Student: The target is antibiotic biosynthesis monooxygenase from Pseudomonadota.

Target sequence: MIYEIALLPVHKEYVERFSCAFAEVALLLSRAKGYGGHLLARGVETPELFNLIVRWESLEDHTPGFEASEDHLTFMTGLQKYFSEEPRVYHIEGEGESFDTDDDMSSAVRTGNASASRGLWR

Starting binder: QPSKYFFTSFEVQVLFRELIKENPDLSFEELLEILKEEIKEAAKNSKNPSFSFEHMKERFKAIFNQ

Tutor: All structures and outcomes here are computed predictions, plausible but unconfirmed by measurement.

Student: What does T8H+A62Y+I63M do to the binder?

Tutor: It ranks lower than its parent, the best design so far, which therefore stays. Tyr62 reaches beyond the target's Pro64 to Gly65 and Ala68, and Met63 keeps the Ala68 contact. But His8 lacks threonine's hydrogen bond to target Gln80, and the binder shifts, losing contact between its Phe10 and target Thr77.

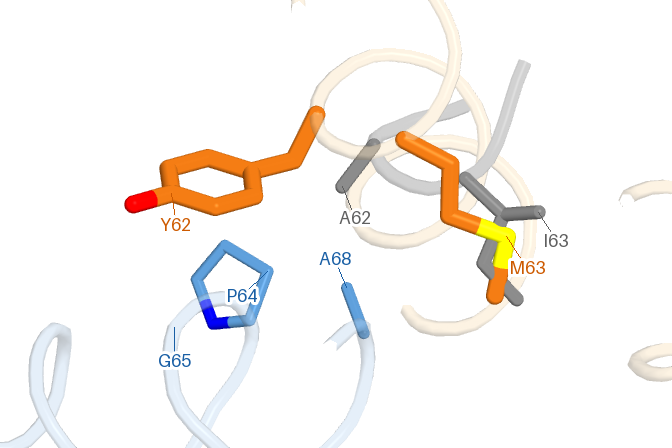
A62Y and I63M near target Pro64, Gly65 and Ala68, with old side chains gray, new ones orange and target residues blue. The close-ups each come from a single predicted structure, whose polar contacts are dashed; some don't hold up in repeat predictions, and the text doesn't count them.

Student: And F10Q+S50V+R59I?

Tutor: Predicted affinity falls. Phe10, in the binder's first helix, lies against the target's Leu73, Met76, Thr77 and Gln80, whereas polar glutamine retains only Met76. Ile59, in the third helix, adds target Pro64 but gives up arginine's salt bridge to Glu67. Position 50 stays marginal as the binder shifts.

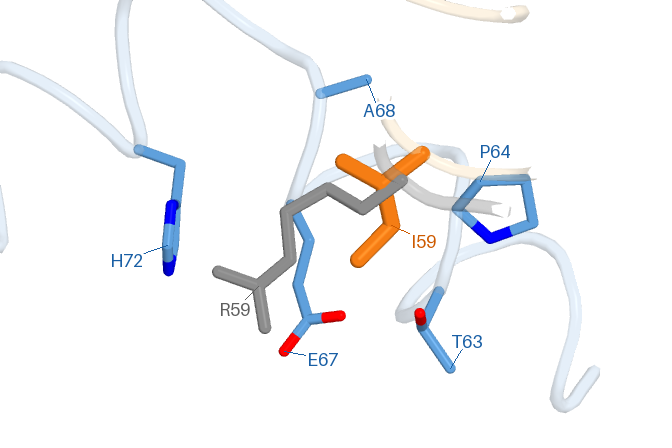
R59I beside target Pro64, Glu67 and Ala68.

Student: How does F10Y+N48E fare?

Tutor: It ranks far lower and cannot be placed reliably on the target. The parent's loop residue Asn48 hydrogen-bonds to target Glu86, so a glutamate there may be repelled. Tyrosine also adds a hydroxyl that Phe10's site may not accommodate.

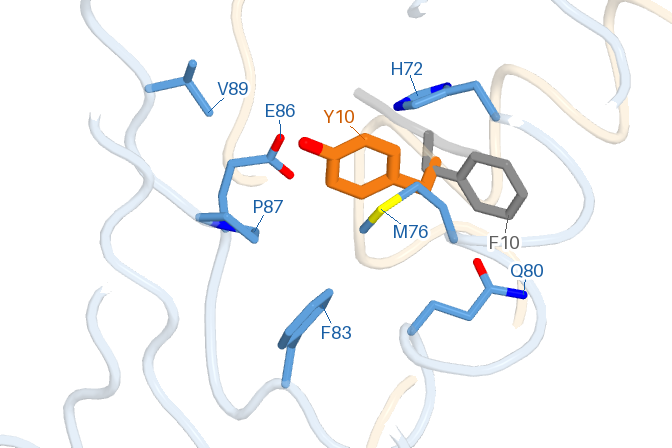
F10Y with target residues including His72, Met76 and Gln80.

Student: What about S9R+F10I+A62K?

Tutor: The ranking is about level, so the parent stays. The binder shifts, and Arg9 trades serine's hydrogen bonds to target Glu86 for a salt bridge to Glu67. Lys62 spreads over target Pro64, Gly65 and Ala68, while Ile10 holds only Met76. Gains and losses may cancel.

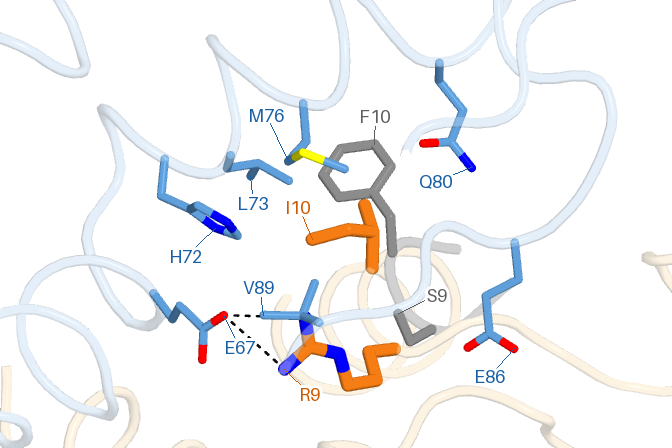
F10I and S9R with target residues including Glu67, Met76 and Glu86.

Student: The next step is R17M+R59E+I63E.

Tutor: That is expected to hurt badly, and no dependable binding position emerges. The binder's Arg17 and Arg59 form salt bridges to target Glu70 and Glu67. Removing both while adding glutamates probably turns attraction to this acidic surface into repulsion.

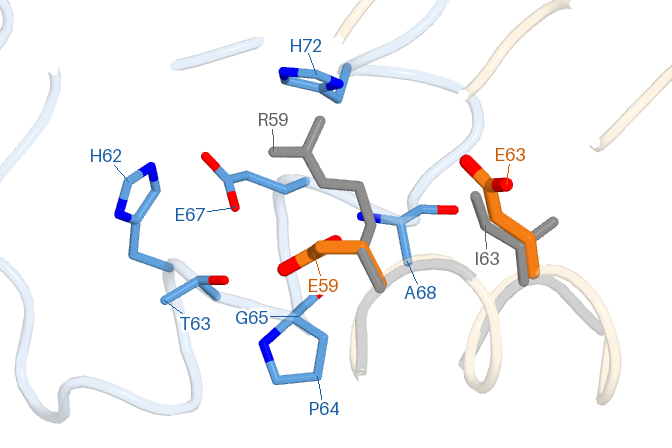
R59E and I63E laid onto the parent's pose, near target Pro64, Glu67 and Ala68.

Student: What happens with N48R+E58F?

Tutor: It is predicted to bind more weakly. Arginine might seem a natural partner for target Glu86, yet it loses Asn48's hydrogen bond and finds no lasting contact. Phe58 only grazes the target, like the glutamate before it.

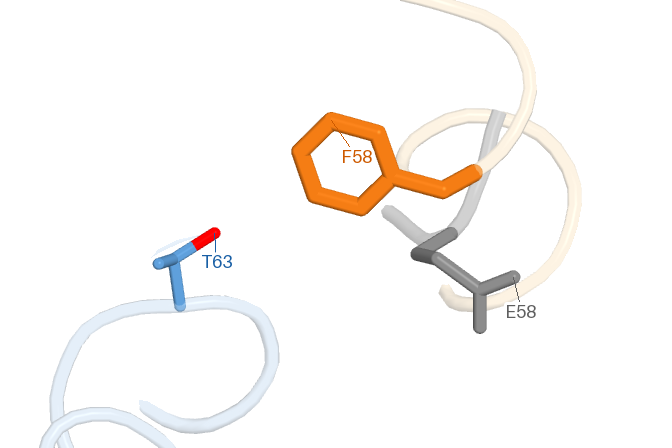
E58F beside target Thr63.

Student: And Q13S+E58H+A62L?

Tutor: Predicted affinity falls steeply, and the binder's placement becomes uncertain. In the parent, Gln13 and Glu58 only brush the target, and Ala62 rests on target Pro64. These modest contacts do not explain so large a loss.

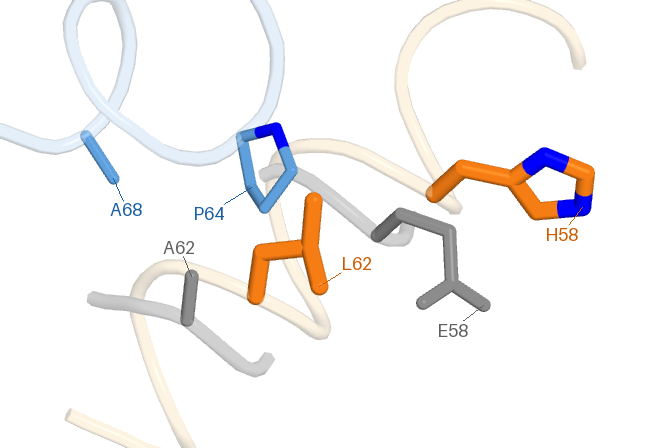
A62L and E58H near target Pro64 and Ala68.

Student: What does K4R+S9R do?

Tutor: It ranks far higher and becomes the parent. Arg9 forms a salt bridge to target Glu67 while keeping the backbone hydrogen bond to Glu86. The binder resettles and loses Thr8's bond to target Gln80, but its Phe10, Ser46 and Lys47 gain the target's His72, Glu86 and Arg88, respectively. Position 4 makes no stable contact either way, so Arg9 is the likelier cause, though it is never tested alone.

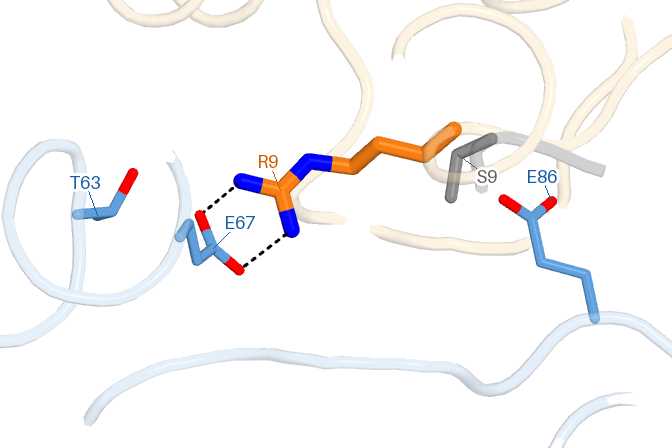
S9R with target Thr63, Glu67 and Glu86.

Student: How does F10Y+N48L do on that parent?

Tutor: It is expected to hurt greatly, leaving no trustworthy pose. The parent's Asn48 now hydrogen-bonds to target Glu86 and the backbone of Pro87 and Val89, which leucine's side chain cannot do. Tyrosine again comes with a replacement at 48, so its own effect is unclear.

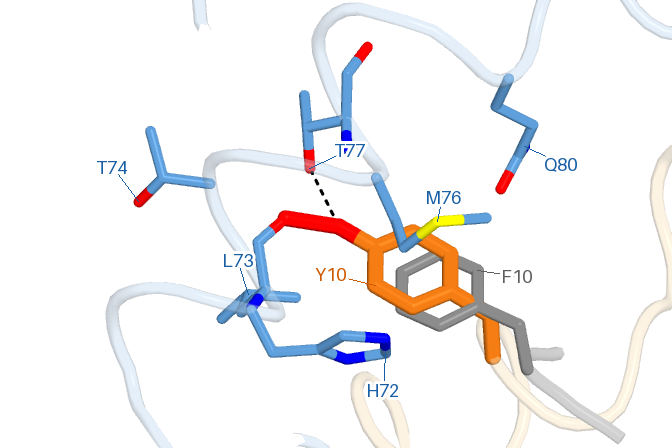
F10Y among target residues including His72, Leu73, Met76 and Thr77.

Student: And T8Y+R9Y+N48L?

Tutor: This ranks far lower, also without a reliable placement. It removes both the charge that pairs with target Glu67 and the amide that bonds to the target's loop. Tyr8 also adds bulk where threonine meets target Glu86. Any of these could contribute.

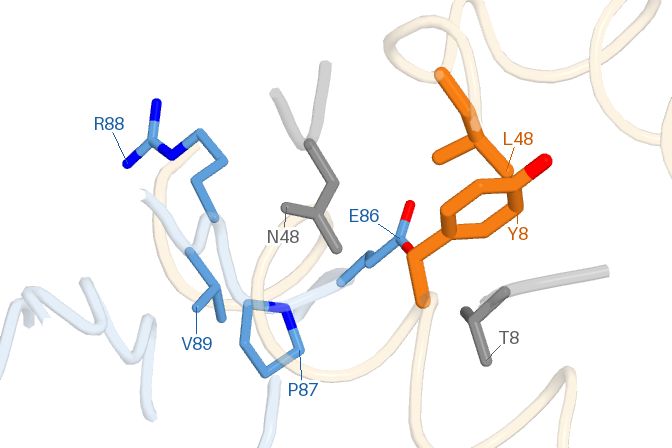
N48L and T8Y laid onto the parent's pose, near target Glu86, Pro87, Arg88 and Val89.

Student: What comes of Y5N+F10H+I63Y?

Tutor: Predicted affinity falls, despite new hydrogen bonds from His10 to target Thr77 and from Tyr63 to target Glu70. Position 10 loses target His72, and the binder's Gln13 and Arg17 lose bonds to the target's backbone, which may outweigh the gains. Position 5 stays out of steady contact.

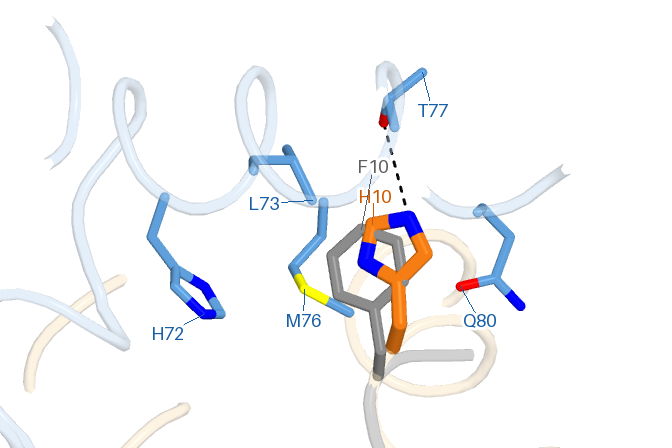
F10H among target His72, Leu73, Met76, Thr77 and Gln80.

Student: What about F10D+I63L?

Tutor: It is predicted to bind far more weakly. Leu63 keeps isoleucine's contact with target Ala68, but Asp10 merely skims His72 and Met76 in the patch that phenylalanine covers. A short, charged side chain probably suits that partly nonpolar surface poorly, since burying it means stripping away water.

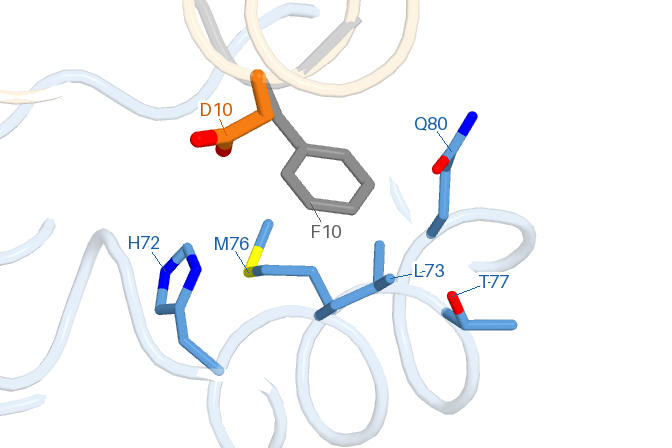
F10D with target His72, Leu73, Met76, Thr77 and Gln80.

Student: The next step is T8S+F53L+R59V.

Tutor: Predicted affinity rises, and these replacements are carried forward. Val59 gives up the salt bridge but sits against target Pro64 and Glu67. Meanwhile, the binder's Gln13 bonds to Glu67's side chain instead of its backbone, and Arg9 gains a hydrogen bond to target Thr63. Ser8 still touches target Glu86, and position 53 has no steady contact. Perhaps Arg59 is dispensable once Arg9 pairs with Glu67, but no single replacement can take the credit.

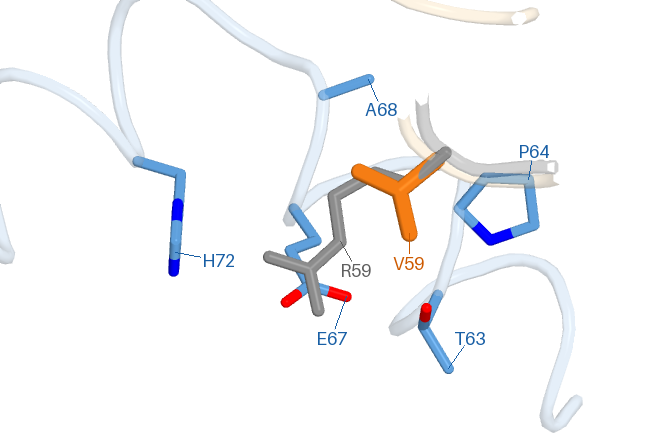
R59V near target Thr63, Pro64 and Glu67.

Student: How about F10H+S46N?

Tutor: It ranks far below the new parent. His10 again bonds to target Thr77 and loses His72, while Asn46 drops serine's hydrogen bond to target Glu86. The new polar contact seems a poor exchange for what is lost at both sites.

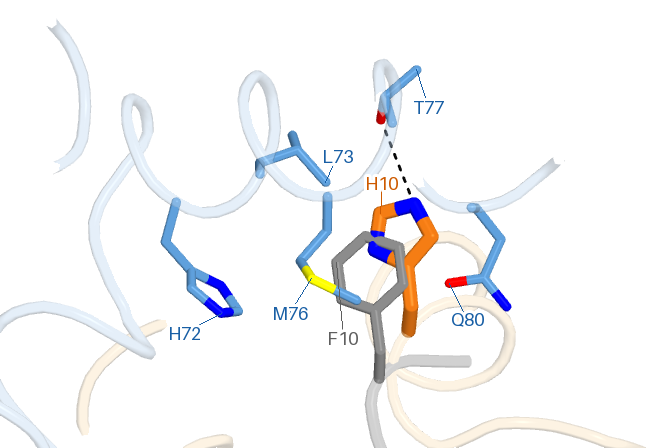
F10H beside target His72, Leu73, Met76, Thr77 and Gln80.

Student: And N48S+I63F?

Tutor: Predicted affinity falls sharply. Serine can form hydrogen bonds, but it keeps none of Asn48's contacts with target Glu86 through Val89, perhaps because it is too short. The binder's Ser46 also lets go of Glu86. Phe63, though larger than isoleucine, still meets only target Ala68.

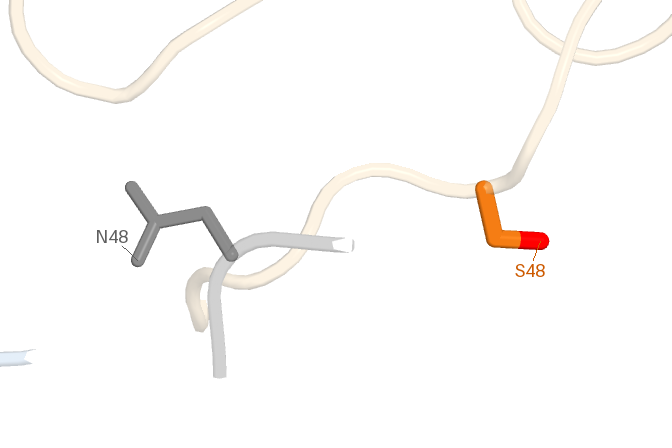
N48S with the old binder laid onto the new pose, and no target residue near enough to draw.

Student: What does S8H+N48V do?

Tutor: It is expected to hurt a great deal. His8 adds a hydrogen bond to target Gln80, but nonpolar Val48 loses asparagine's whole network, and the binder's Gln13 loses its hold on the side chain of target Glu67. This again suggests that the amide at 48 matters.

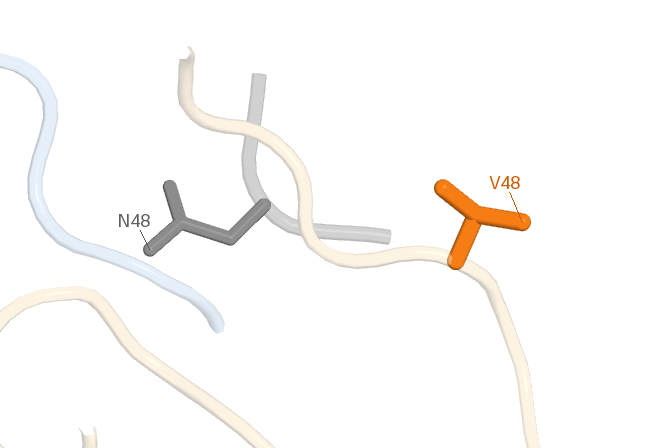
N48V with the old binder laid onto the new pose, and no target residue within drawing range.

Student: What about R17S+E58W+I63K?

Tutor: It ranks much lower. Ser17 loses arginine's salt bridge to target Glu70 and its hydrogen bonds to the backbone of Ala68 and Ser69. Trp58 gains contact with target Thr63 and Pro64, and Lys63 bonds to Ala68's backbone, but these apparently cannot compensate.

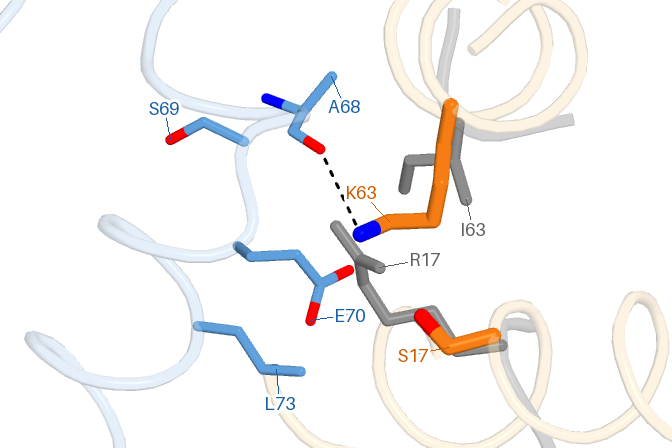
R17S and I63K near target Ala68, Ser69, Glu70 and Leu73.

Student: And V14F+K47F?

Tutor: It is predicted to bind much more weakly. Phe14 meets target Leu73 more fully than valine does, and Phe47 adds target Tyr90 to lysine's contact with Arg88. However, the binder's Phe10 loses target His72 and Thr77, and Arg9 loses its bond to Thr63. The added rings may disturb a better existing fit.

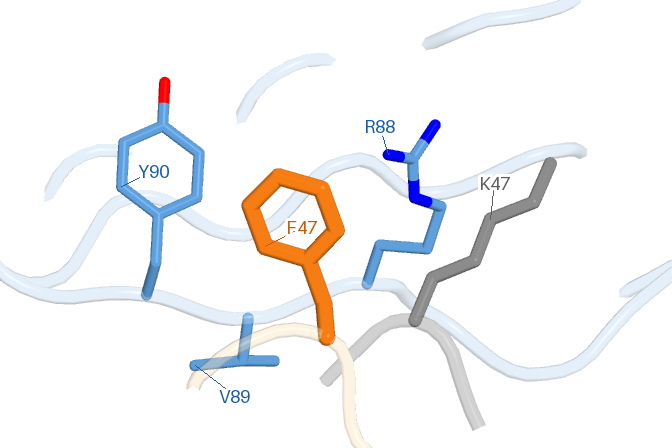
K47F with the old binder laid onto the new pose, beside target Arg88, Val89 and Tyr90.

Student: Which design ranks highest overall?

Tutor: The one carrying K4R+T8S+S9R+F53L+R59V, which is predicted to bind far more tightly than the start, with a confidently modelled interface.

Final binder: QPSRYFFSRFEVQVLFRELIKENPDLSFEELLEILKEEIKEAAKNSKNPSFSLEHMKEVFKAIFNQ

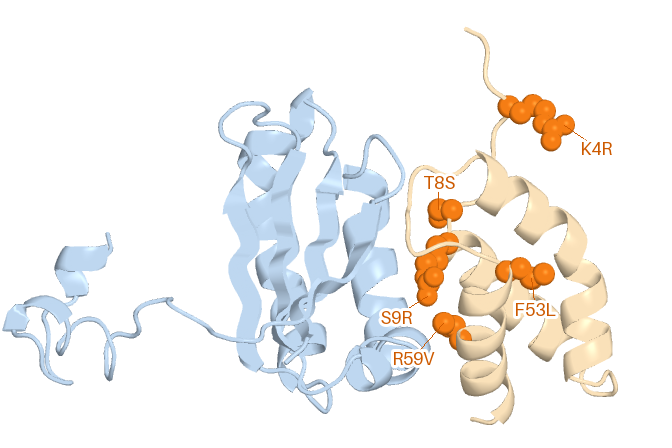
The final complex, with the target pale blue, the binder pale orange and side chains that differ from the start as orange spheres.

Student: What does this target want from a binder?

Tutor: The predictions favor a first helix that offers both positive charge and a nonpolar ring. The binder's Arg9 and Arg17 pair with target Glu67 and Glu70, supported by a hydrogen bond from Gln13, while Phe10 covers the target's helical patch from His72 to Gln80. In the binder's loop, they favor compact polar side chains: Ser46 bonds to target Glu86, Asn48 to Glu86 and the backbone beyond it, and Ser50 to Val89's backbone. On the third helix, the modest nonpolar Val59, Ala62 and Ile63 appear sufficient against target Pro64, Glu67 and Ala68.

They disfavor replacing the binder's Phe10, Arg17 or Asn48, putting acids near the target's glutamates, and adding bulk that costs existing contacts. Because every step combines replacements, these preferences for individual positions remain inferences.